Designing an antibody Fv against a DUF222 domain-containing protein

The binder covers a patch of helix and adjoining loop on a DUF222 domain-containing protein from Actinomycetes, a surface that mixes charged and small polar side chains with hydrophobic ones. Every structure below is a computed model, and every gain, loss or lack of effect is likewise a computed estimate, not a measurement.

Target sequence: MSRSEGRPTLVRATDAAAGLKSGTWESVHALAVLAMVSRDSSVLERAHTTAAGLKPGTWESVVALARLAEAEQDLGSIA

Starting Fv: VH: QVQLKQSGPGLVQPSQSLSITCTVSGFSLTDFGVHWVRQSPGKGLEWLGVIFENGDTTYNTPFTSRLSINKDNSKSQVFFKMNSLQSNDTAIYYCARPSRYFKGVMDYWGQGTLVTVSA VL: DILLTQSPVILSVSPGERVSFSCRASQSVDVYLHWYQQRTNGSPRLLIKYVSTLESGIPSRFSGSGSGTDFTLSINSVESEDIADYYCQQHKTAPLTFGAGTKLELK

Modelled complex:
């Protein structure tokens, strides 16, 4: 697959997200932000799946879960 | 193993009330709301309302005066009541669970309750 | 209320053919457009949420595309089990509304 120079930043972010290691709160945070910007429900779903496999209780988990909650309100709630 | 099982009458006289109980399993009503949707030949699929996890309800505007949705979390039951039925209320009535993170889509549906309002 | 117009009313195809279902909204629903399948005597079944996200357990031959007001559900190779009615639904604006459906049948 060739990549054209000057691809939109959002496309570049989406492509980079494919390489995120699952199983970290940093990944949850990044995916939550990407879901909101891309408006892609599959990204939000991946963020939730990643978070479900992790044990909360750290500062990193609080920040990531707060961002995930924000993404839920933005994309997942009823108006 | 998520299931929504519906009860209620098959035949209703005009001006009478409709009551349907939706009994859920495989999830808790403290974690999920329940939507109600009916399907008729004339109007197709029509959203009636929702009861949220916290017990708040939102009804579709034409039904606000005659629709009441309640629940009992401990019994895993949602109660649908609609008053003053007429012949154009003949439909299949469904309860449905929203997706966990996408509350405007319904990922599990009851089997439906056919309600016929005699002429 | 947002009106969803589905076309055509009936699609007749042979097994193995590609088929597309159209849903048009009376005003933008952004990405808040979903697709359901309903087989004869069955309850609706969620296929695709948010335009293009395939629900778990749904075969990969199903796909969705579009945005704003124009949306398409596609089956790239129809199988006999796909014979059903197909509905779009929006939740951008309450009340939630559904299209009138498209019936898929075999020739």
């Amino acid at each position: 697959m060739s990549r054209s120079e000057g691809r939109p930043t959002l496309v570049r972010a989406t492509d980079a997200a494919a390489g995120l290691k699952s199983g970290t709160w940093e990944s949850v945070h990044a995916l939550a932000v990407l879901a909101m910007v891309s408006r892609d429900s599959s990204v939000l779903e991946r963020a939730h799946t990643t978070a479900a496999g992790l044990k909360p209780g750290t500062w990193e988990s609080v920040v990531a879960l707060a961002r995930l909650a924000e993404a839920e309100q933005d994309l997942g709630s009823i108006a | 193993q998520v299931q929504l099982k519906q009860s209620g009458p098959g035949l209703v006289q005009p001006s009478q009330s409709l009551s349907i109980t939706c009994t859920v399993s495989g999830f808790s009503l403290t974690d999920f709301g329940v939507h109600w949707v009916r399907q008729s030949p004339g109007k197709g699929l029509e959203w009636l309302g929702v009861i949220f996890e916290n017990g708040d309800t939102t009804y579709n505007t034409p039904f606000t005066s005659r629709l009441s949705i309640n629940k009992d979390n401990s019994k895993s039951q949602v109660f649908f009541k609609m008053n003053s039925l007429q012949s154009n209320d003949t439909a299949i009535y469904y309860c449905a669970r929203p997706s966990r993170y996408f509350k405007g889509v319904m990922d599990y549906w009851g089997q439906g309750t056919l309600v016929t309002v005699s002429a | 209320d947002i009106l969803l117009t589905q076309s055509p009313v009936i699609l007749s195809v042979s097994p193995g053919e590609r088929v597309s279902f159209s849903c048009r909204a009376s005003q933008s629903v952004d990405v808040y457009l979903h697709w359901y399948q309903q087989r004869t005597n069955g309850s609706p079944r969620l296929l695709i949420k948010y335009v293009s996200t395939l629900e778990s357990g749904i075969p990969s031959r199903f796909s969705g595309s579009g945005s704003g007001t124009d949306f398409t559900l596609s089956i790239n190779s129809v199988e006999s089990e796909d014979i059903a009615d197909y509905y779009c639904q929006q939740h951008k604006t309450a009340p939630l509304t559904f299209g009138a459906g498209t019936k898929l049948e075999l020739k």

Binder residues carry H: for the heavy chain or L: for the light chain, and target residues have no prefix. Numbering runs sequentially along each chain and follows no antibody scheme.

At the start, CDR-H3 lays aromatic rings against the helical residues S41, L44, E45 and H48 and reaches the loop at G76 and I78. The light chain covers S41, S42 and L75 and pairs opposite charges with R39 and E45. Each trial mutates the parent sequence, meaning the best design so far, and is judged against it.

Trial 1. H:Y101H changes the CDR-H3 tyrosine that rests against H48. The variant ranks lower and is dropped. The model cannot place it reliably, so its contacts are unknown, but the smaller, more polar ring may cover H48 less well.

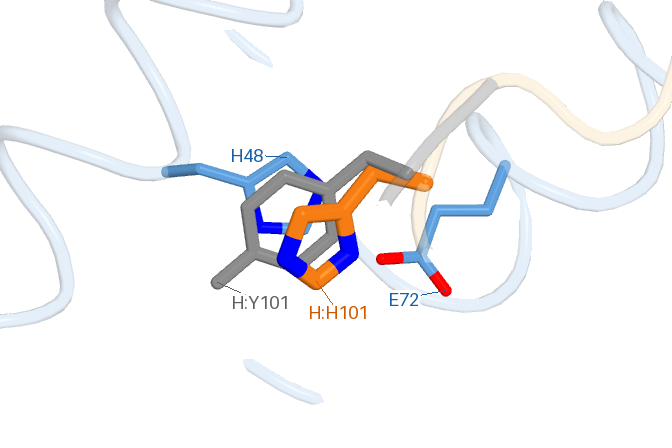
H:Y101H near H48 and E72, with the old side chain in gray, the new one in orange and target residues in blue. These views use one predicted model apiece and draw its polar contacts as dashes; the discussion ignores those that don't recur across predictions.

Trial 2. L:V31F enlarges a CDR-L1 valine that only grazes R39 and L75. The mutation is predicted to be very harmful, and valine stays. No dependable bound arrangement emerges; perhaps a phenyl ring crowds the loop that presents L:D30 and L:Y32 to R39.

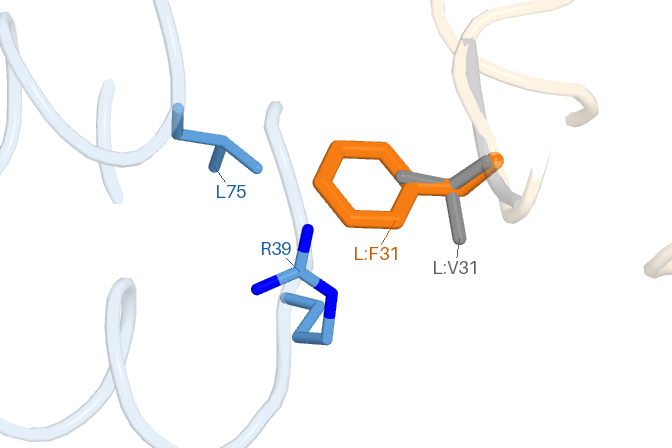
L:V31F overlaid on the parent's pose, with R39 and L75.

Trial 3. H:F52P puts proline in place of a CDR-H2 phenylalanine that brushes I78. It is predicted to be harmless but no help, so the parent sequence stands. Proline makes no lasting target contact, which suggests that the ring contributes little here.

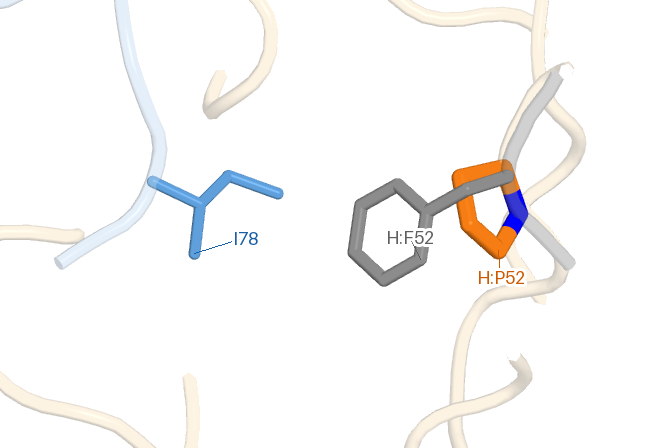
H:F52P beside I78.

Trial 4. L:V31T returns to the valine at the edge of R39 and L75, exchanging a methyl group for a hydroxyl. This is a far poorer predicted binder, with no reliable placement, and it is discarded. Threonine is about the size of valine, so this position probably needs nonpolar character as well as modest bulk.

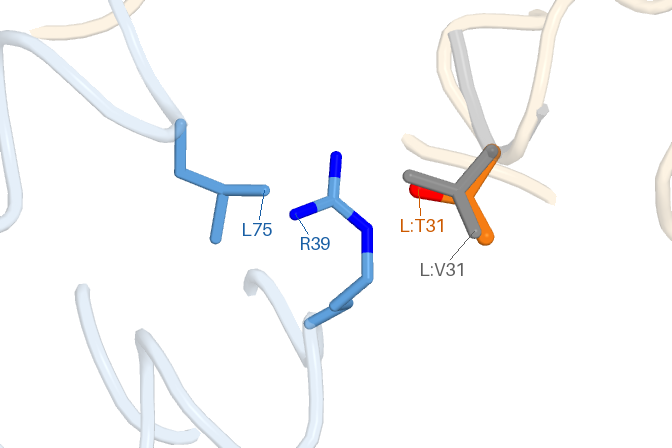
L:V31T overlaid on the parent's pose, with R39 and L75.

Trial 5. H:F102Y/H:K103D/L:D30N/L:Y32L alters CDR-H3 and CDR-L1. H:F102 lies against S41, L44 and E45, while H:K103 touches I78 and hydrogen-bonds to G76, backbone to backbone. L:D30 forms a salt bridge with R39, and L:Y32 hydrogen-bonds to R39 and contacts L75. The set is computed to be strongly unfavorable and is rejected. Its contacts are unresolved; losing the charge opposite R39 may matter, but no mutation can be singled out.

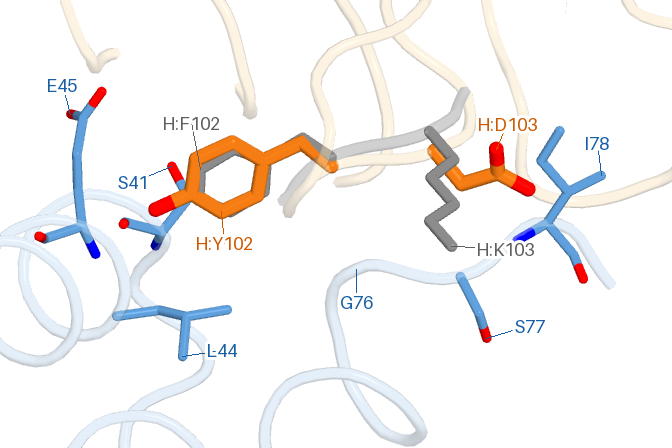
H:F102Y/H:K103D overlaid on the parent's pose, with S41, L44, E45 and G76 to I78.

Trial 6. H:Y101H/L:Y50L repeats the histidine opposite H48 and replaces a CDR-L2 tyrosine that sits against S41 and L75 and hydrogen-bonds to the L75 backbone. The pair ranks far lower and is not kept. Its binding geometry is uncertain. The drop exceeds that of H:Y101H alone, plausibly because leucine lacks the broad ring and hydroxyl of L:Y50.

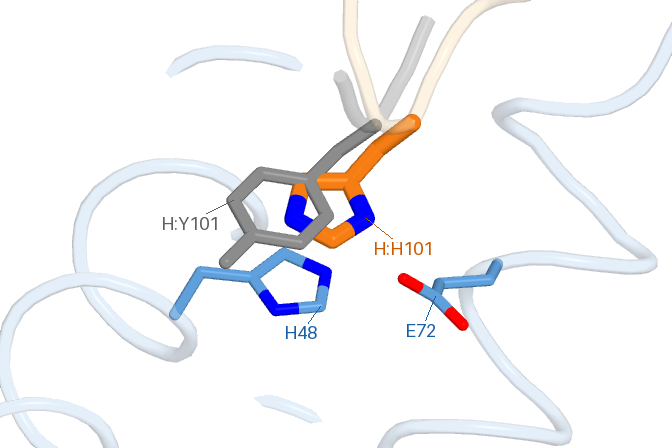
H:Y101H overlaid on the parent's pose, with H48 and E72.

Trial 7. H:Y101R swaps the ring against H48 for a long, positively charged side chain. By the model, the variant is less likely to bind, so tyrosine remains. There is no trustworthy complex to inspect, but this result and the histidine one suggest that a large, neutral ring suits H48.

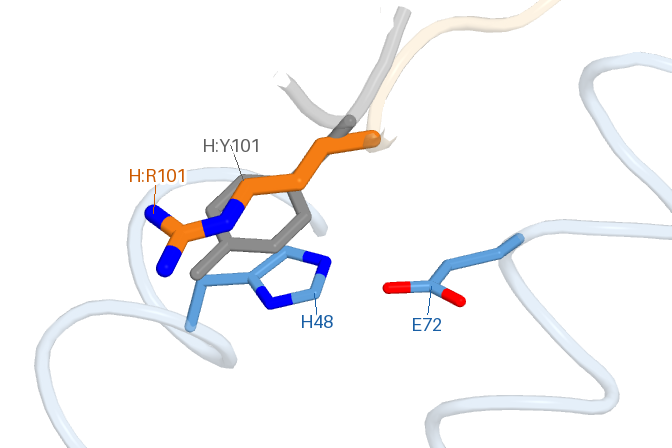
H:Y101R near H48 and E72.

Trial 8. H:K103R/L:V31P changes the lysine that meets G76 and I78 and the valine bordering R39 and L75. The combination is predicted to be harmful and is set aside. Its position on the target is unsettled. Arginine preserves the charge but adds bulk, and proline constrains the backbone, so either could disturb its loop.

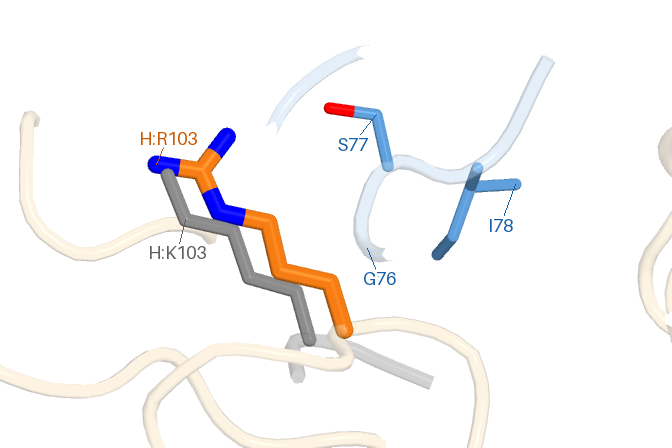
H:K103R with G76, S77 and I78.

Trial 9. L:T53N replaces a CDR-L2 threonine that hydrogen-bonds to S41 and leans on S42. The variant ranks higher and becomes the parent sequence. Asparagine keeps those contacts and adds a hydrogen bond to E45. Its amide reaches farther than the threonine hydroxyl, which probably suits this polar face of the helix.

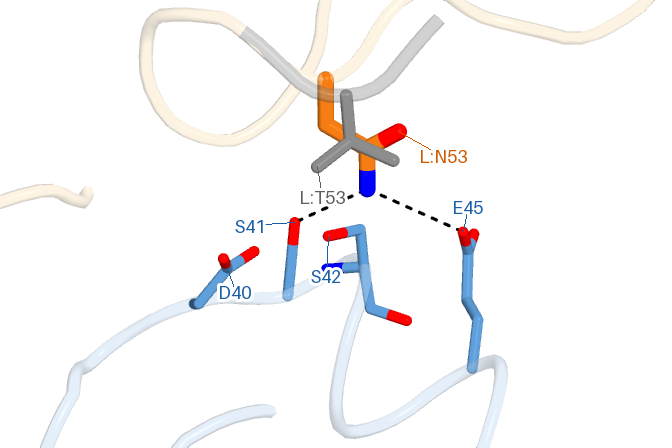
L:T53N with D40, S41, S42 and E45.

Trial 10. H:F102I/H:K103S removes the ring lying on S41, L44 and E45 and shortens the lysine, which now touches S77 as well as G76 and I78. The result is a much poorer predicted binder and is discarded. The model finds no convincing fit. Both side chains shrink, so CDR-H3 may lose packing surface, though their effects cannot be separated.

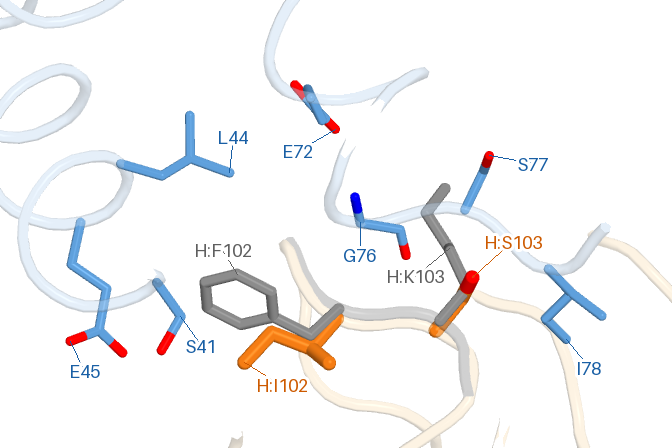
H:F102I/H:K103S overlaid on the parent's pose, with S41, L44, E45, E72 and G76 to I78.

Trial 11. H:Y101T/H:F102L/L:K49R/L:N53D replaces the CDR-H3 rings covering the helix from S41 to H48, the framework lysine salt-bridged to E45, and the asparagine bonded to S41 and E45. The set is computed to be highly unfavorable and is not adopted. No new contacts can be read with confidence. Lost aromatic packing and an aspartate repelled by E45 are both possible causes.

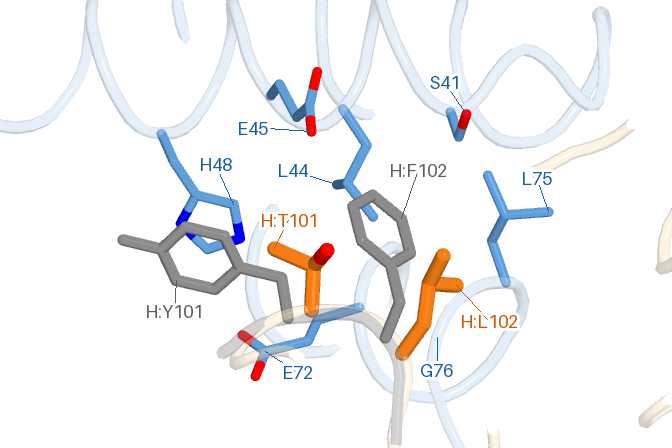
H:Y101T/H:F102L overlaid on the parent's pose, with target residues including S41, L44, E45 and H48.

Trial 12. L:D30Y/L:K49M puts neutral side chains in place of the salt-bridge partners of R39 and E45. By the model, this variant is far less likely to bind, and the charged residues stay. It cannot be placed with any certainty. Charge pairing appears to matter, although the trial does not show which bridge matters more.

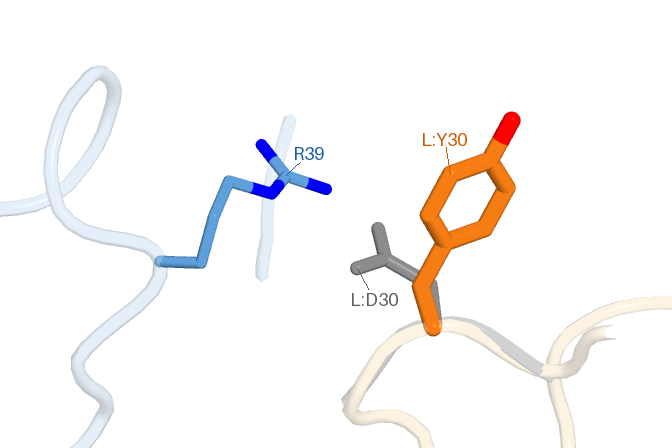
L:D30Y overlaid on the parent's pose, with R39.

Trial 13. H:F52L trims the CDR-H2 phenylalanine, which in this parent sequence rests on I78. The variant ranks about the same and is not carried forward. Leucine has no persistent target contact here, so, as with proline, the ring seems dispensable.

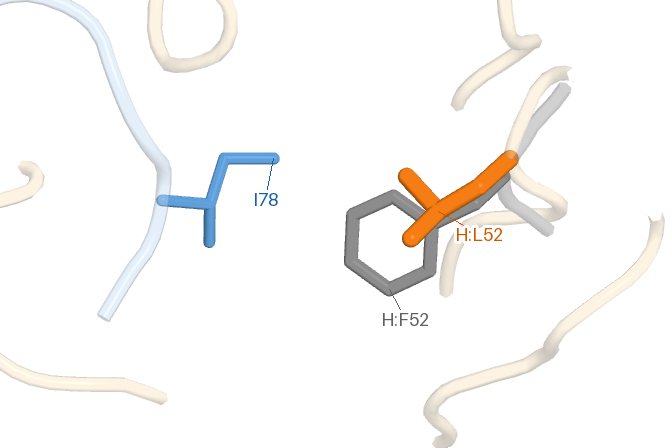
H:F52L beside I78.

Trial 14. H:E53D/H:T58I/L:V51I/L:S52K changes CDR-H2 and CDR-L2 residues that have no consistent contact with the target. The set is predicted to be helpful, and all of it enters the parent sequence. Of the new residues, only L:K52 engages the target, through a salt bridge with D40. That is a plausible source of the gain, but the other mutations could contribute by shaping the loops.

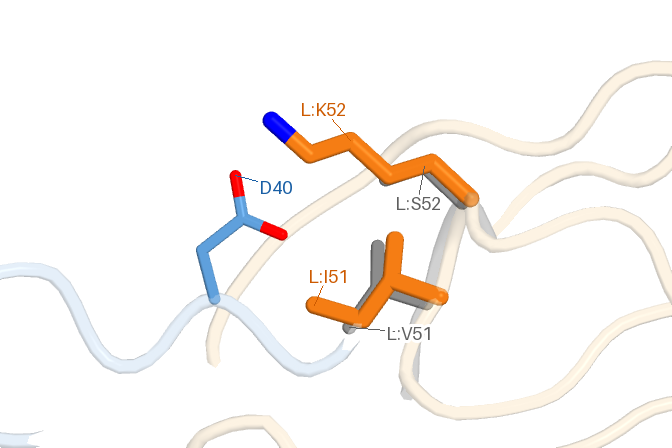
L:V51I/L:S52K with D40.

Trial 15. H:F52L/L:Y32I again trims the ring on I78, and also replaces the tyrosine that hydrogen-bonds to R39 and contacts L75. This is a better predicted binder and becomes the parent sequence. H:L52 now touches A79, while L:I32 keeps the L75 contact without the bond to R39. At G76, the backbone bond from H:K103 disappears, and L:H91 of CDR-L3 gains both packing and a hydrogen bond to the backbone. Since H:F52L alone is neutral in an earlier parent, the smaller L:I32 may be what lets this target loop resettle, but it is never tested alone.

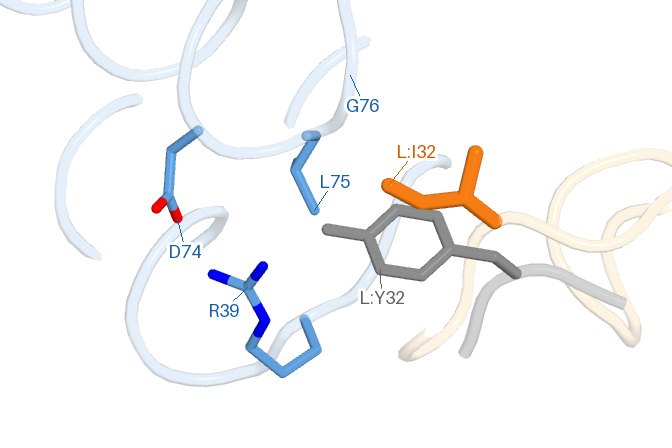
L:Y32I with R39, D74, L75 and G76.

Trial 16. H:V50T/H:Y101F/H:G104T/L:D30E changes a valine and a glycine that skim I78, the tyrosine now lying on H48 and T49, and the aspartate paired with R39. The variant ranks far lower and is rejected. L:E30 keeps the salt bridge, but H:F101 contacts only H48, H:T50 has no stable contact, and H:T104 just brushes G76 to I78. The contacts of H:L52 with A79 and L:H91 with G76 are lost. A side chain in place of glycine may distort CDR-H3, or the missing tyrosine hydroxyl may matter; neither is isolated.

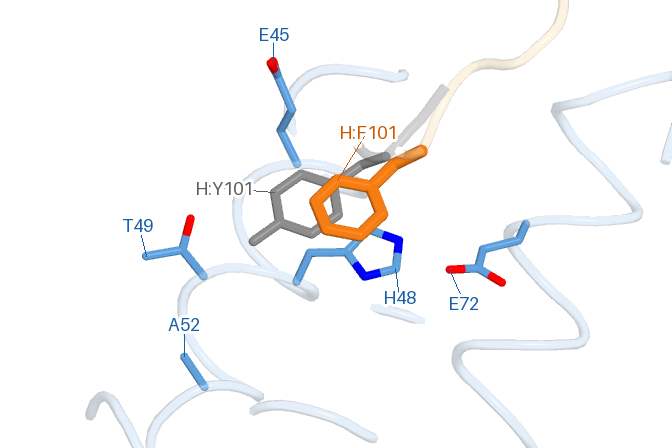
H:Y101F with E45, H48, T49, A52 and E72.

The best design overall comes from trial 15 and carries H:F52L/H:E53D/H:T58I/L:Y32I/L:V51I/L:S52K/L:T53N. It ranks far higher than the start, and its interface is predicted with moderate confidence.

Final Fv: VH: QVQLKQSGPGLVQPSQSLSITCTVSGFSLTDFGVHWVRQSPGKGLEWLGVILDNGDTIYNTPFTSRLSINKDNSKSQVFFKMNSLQSNDTAIYYCARPSRYFKGVMDYWGQGTLVTVSA VL: DILLTQSPVILSVSPGERVSFSCRASQSVDVILHWYQQRTNGSPRLLIKYIKNLESGIPSRFSGSGSGTDFTLSINSVESEDIADYYCQQHKTAPLTFGAGTKLELK

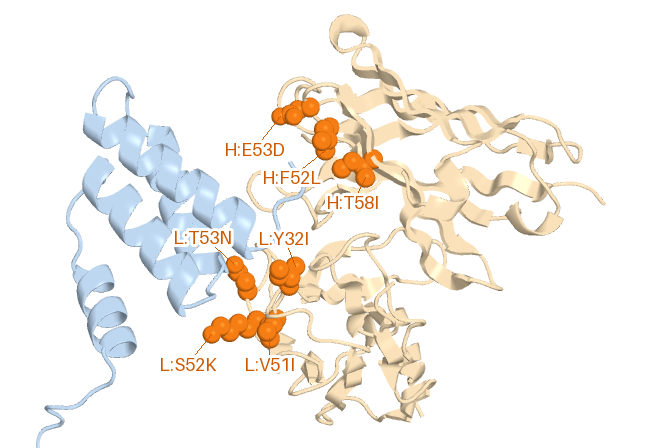
The whole final complex, with the target in pale blue, the binder in pale orange and side chains that differ from the start as orange spheres.

On this target, the predictions favor aromatic rings along the helix: H:Y101 on H48 and T49, H:F102 on S41, L44 and E45, and L:Y50 between S41 and L75. Around them they favor complementary charges, with acidic L:D30 facing R39 and basic L:K49 facing E45. Of these positions, only H:Y101 is tested on its own.

Asparagine is preferred to threonine at L:53, where it hydrogen-bonds to S41, and lysine at L:52 may help near D40. Neither the L:N53 bond to E45 nor the L:K52 salt bridge persists in the final model, so those explanations remain tentative. Toward the target's C-terminal end, the favored design has aliphatic L:I32 on L75, L:H91 bonded to the G76 backbone, H:K103 against I78, and leucine at the tolerant H:52 position against A79.

The predictions argue against histidine or arginine at H:101, and against a bulky or polar replacement for L:V31, which is sensitive despite its light starting contact. On the weaker evidence of combined mutations, they also discourage shrinking the helix-facing rings, neutralizing the partners of R39 and E45, placing an acid beside E45, or giving H:G104 a side chain.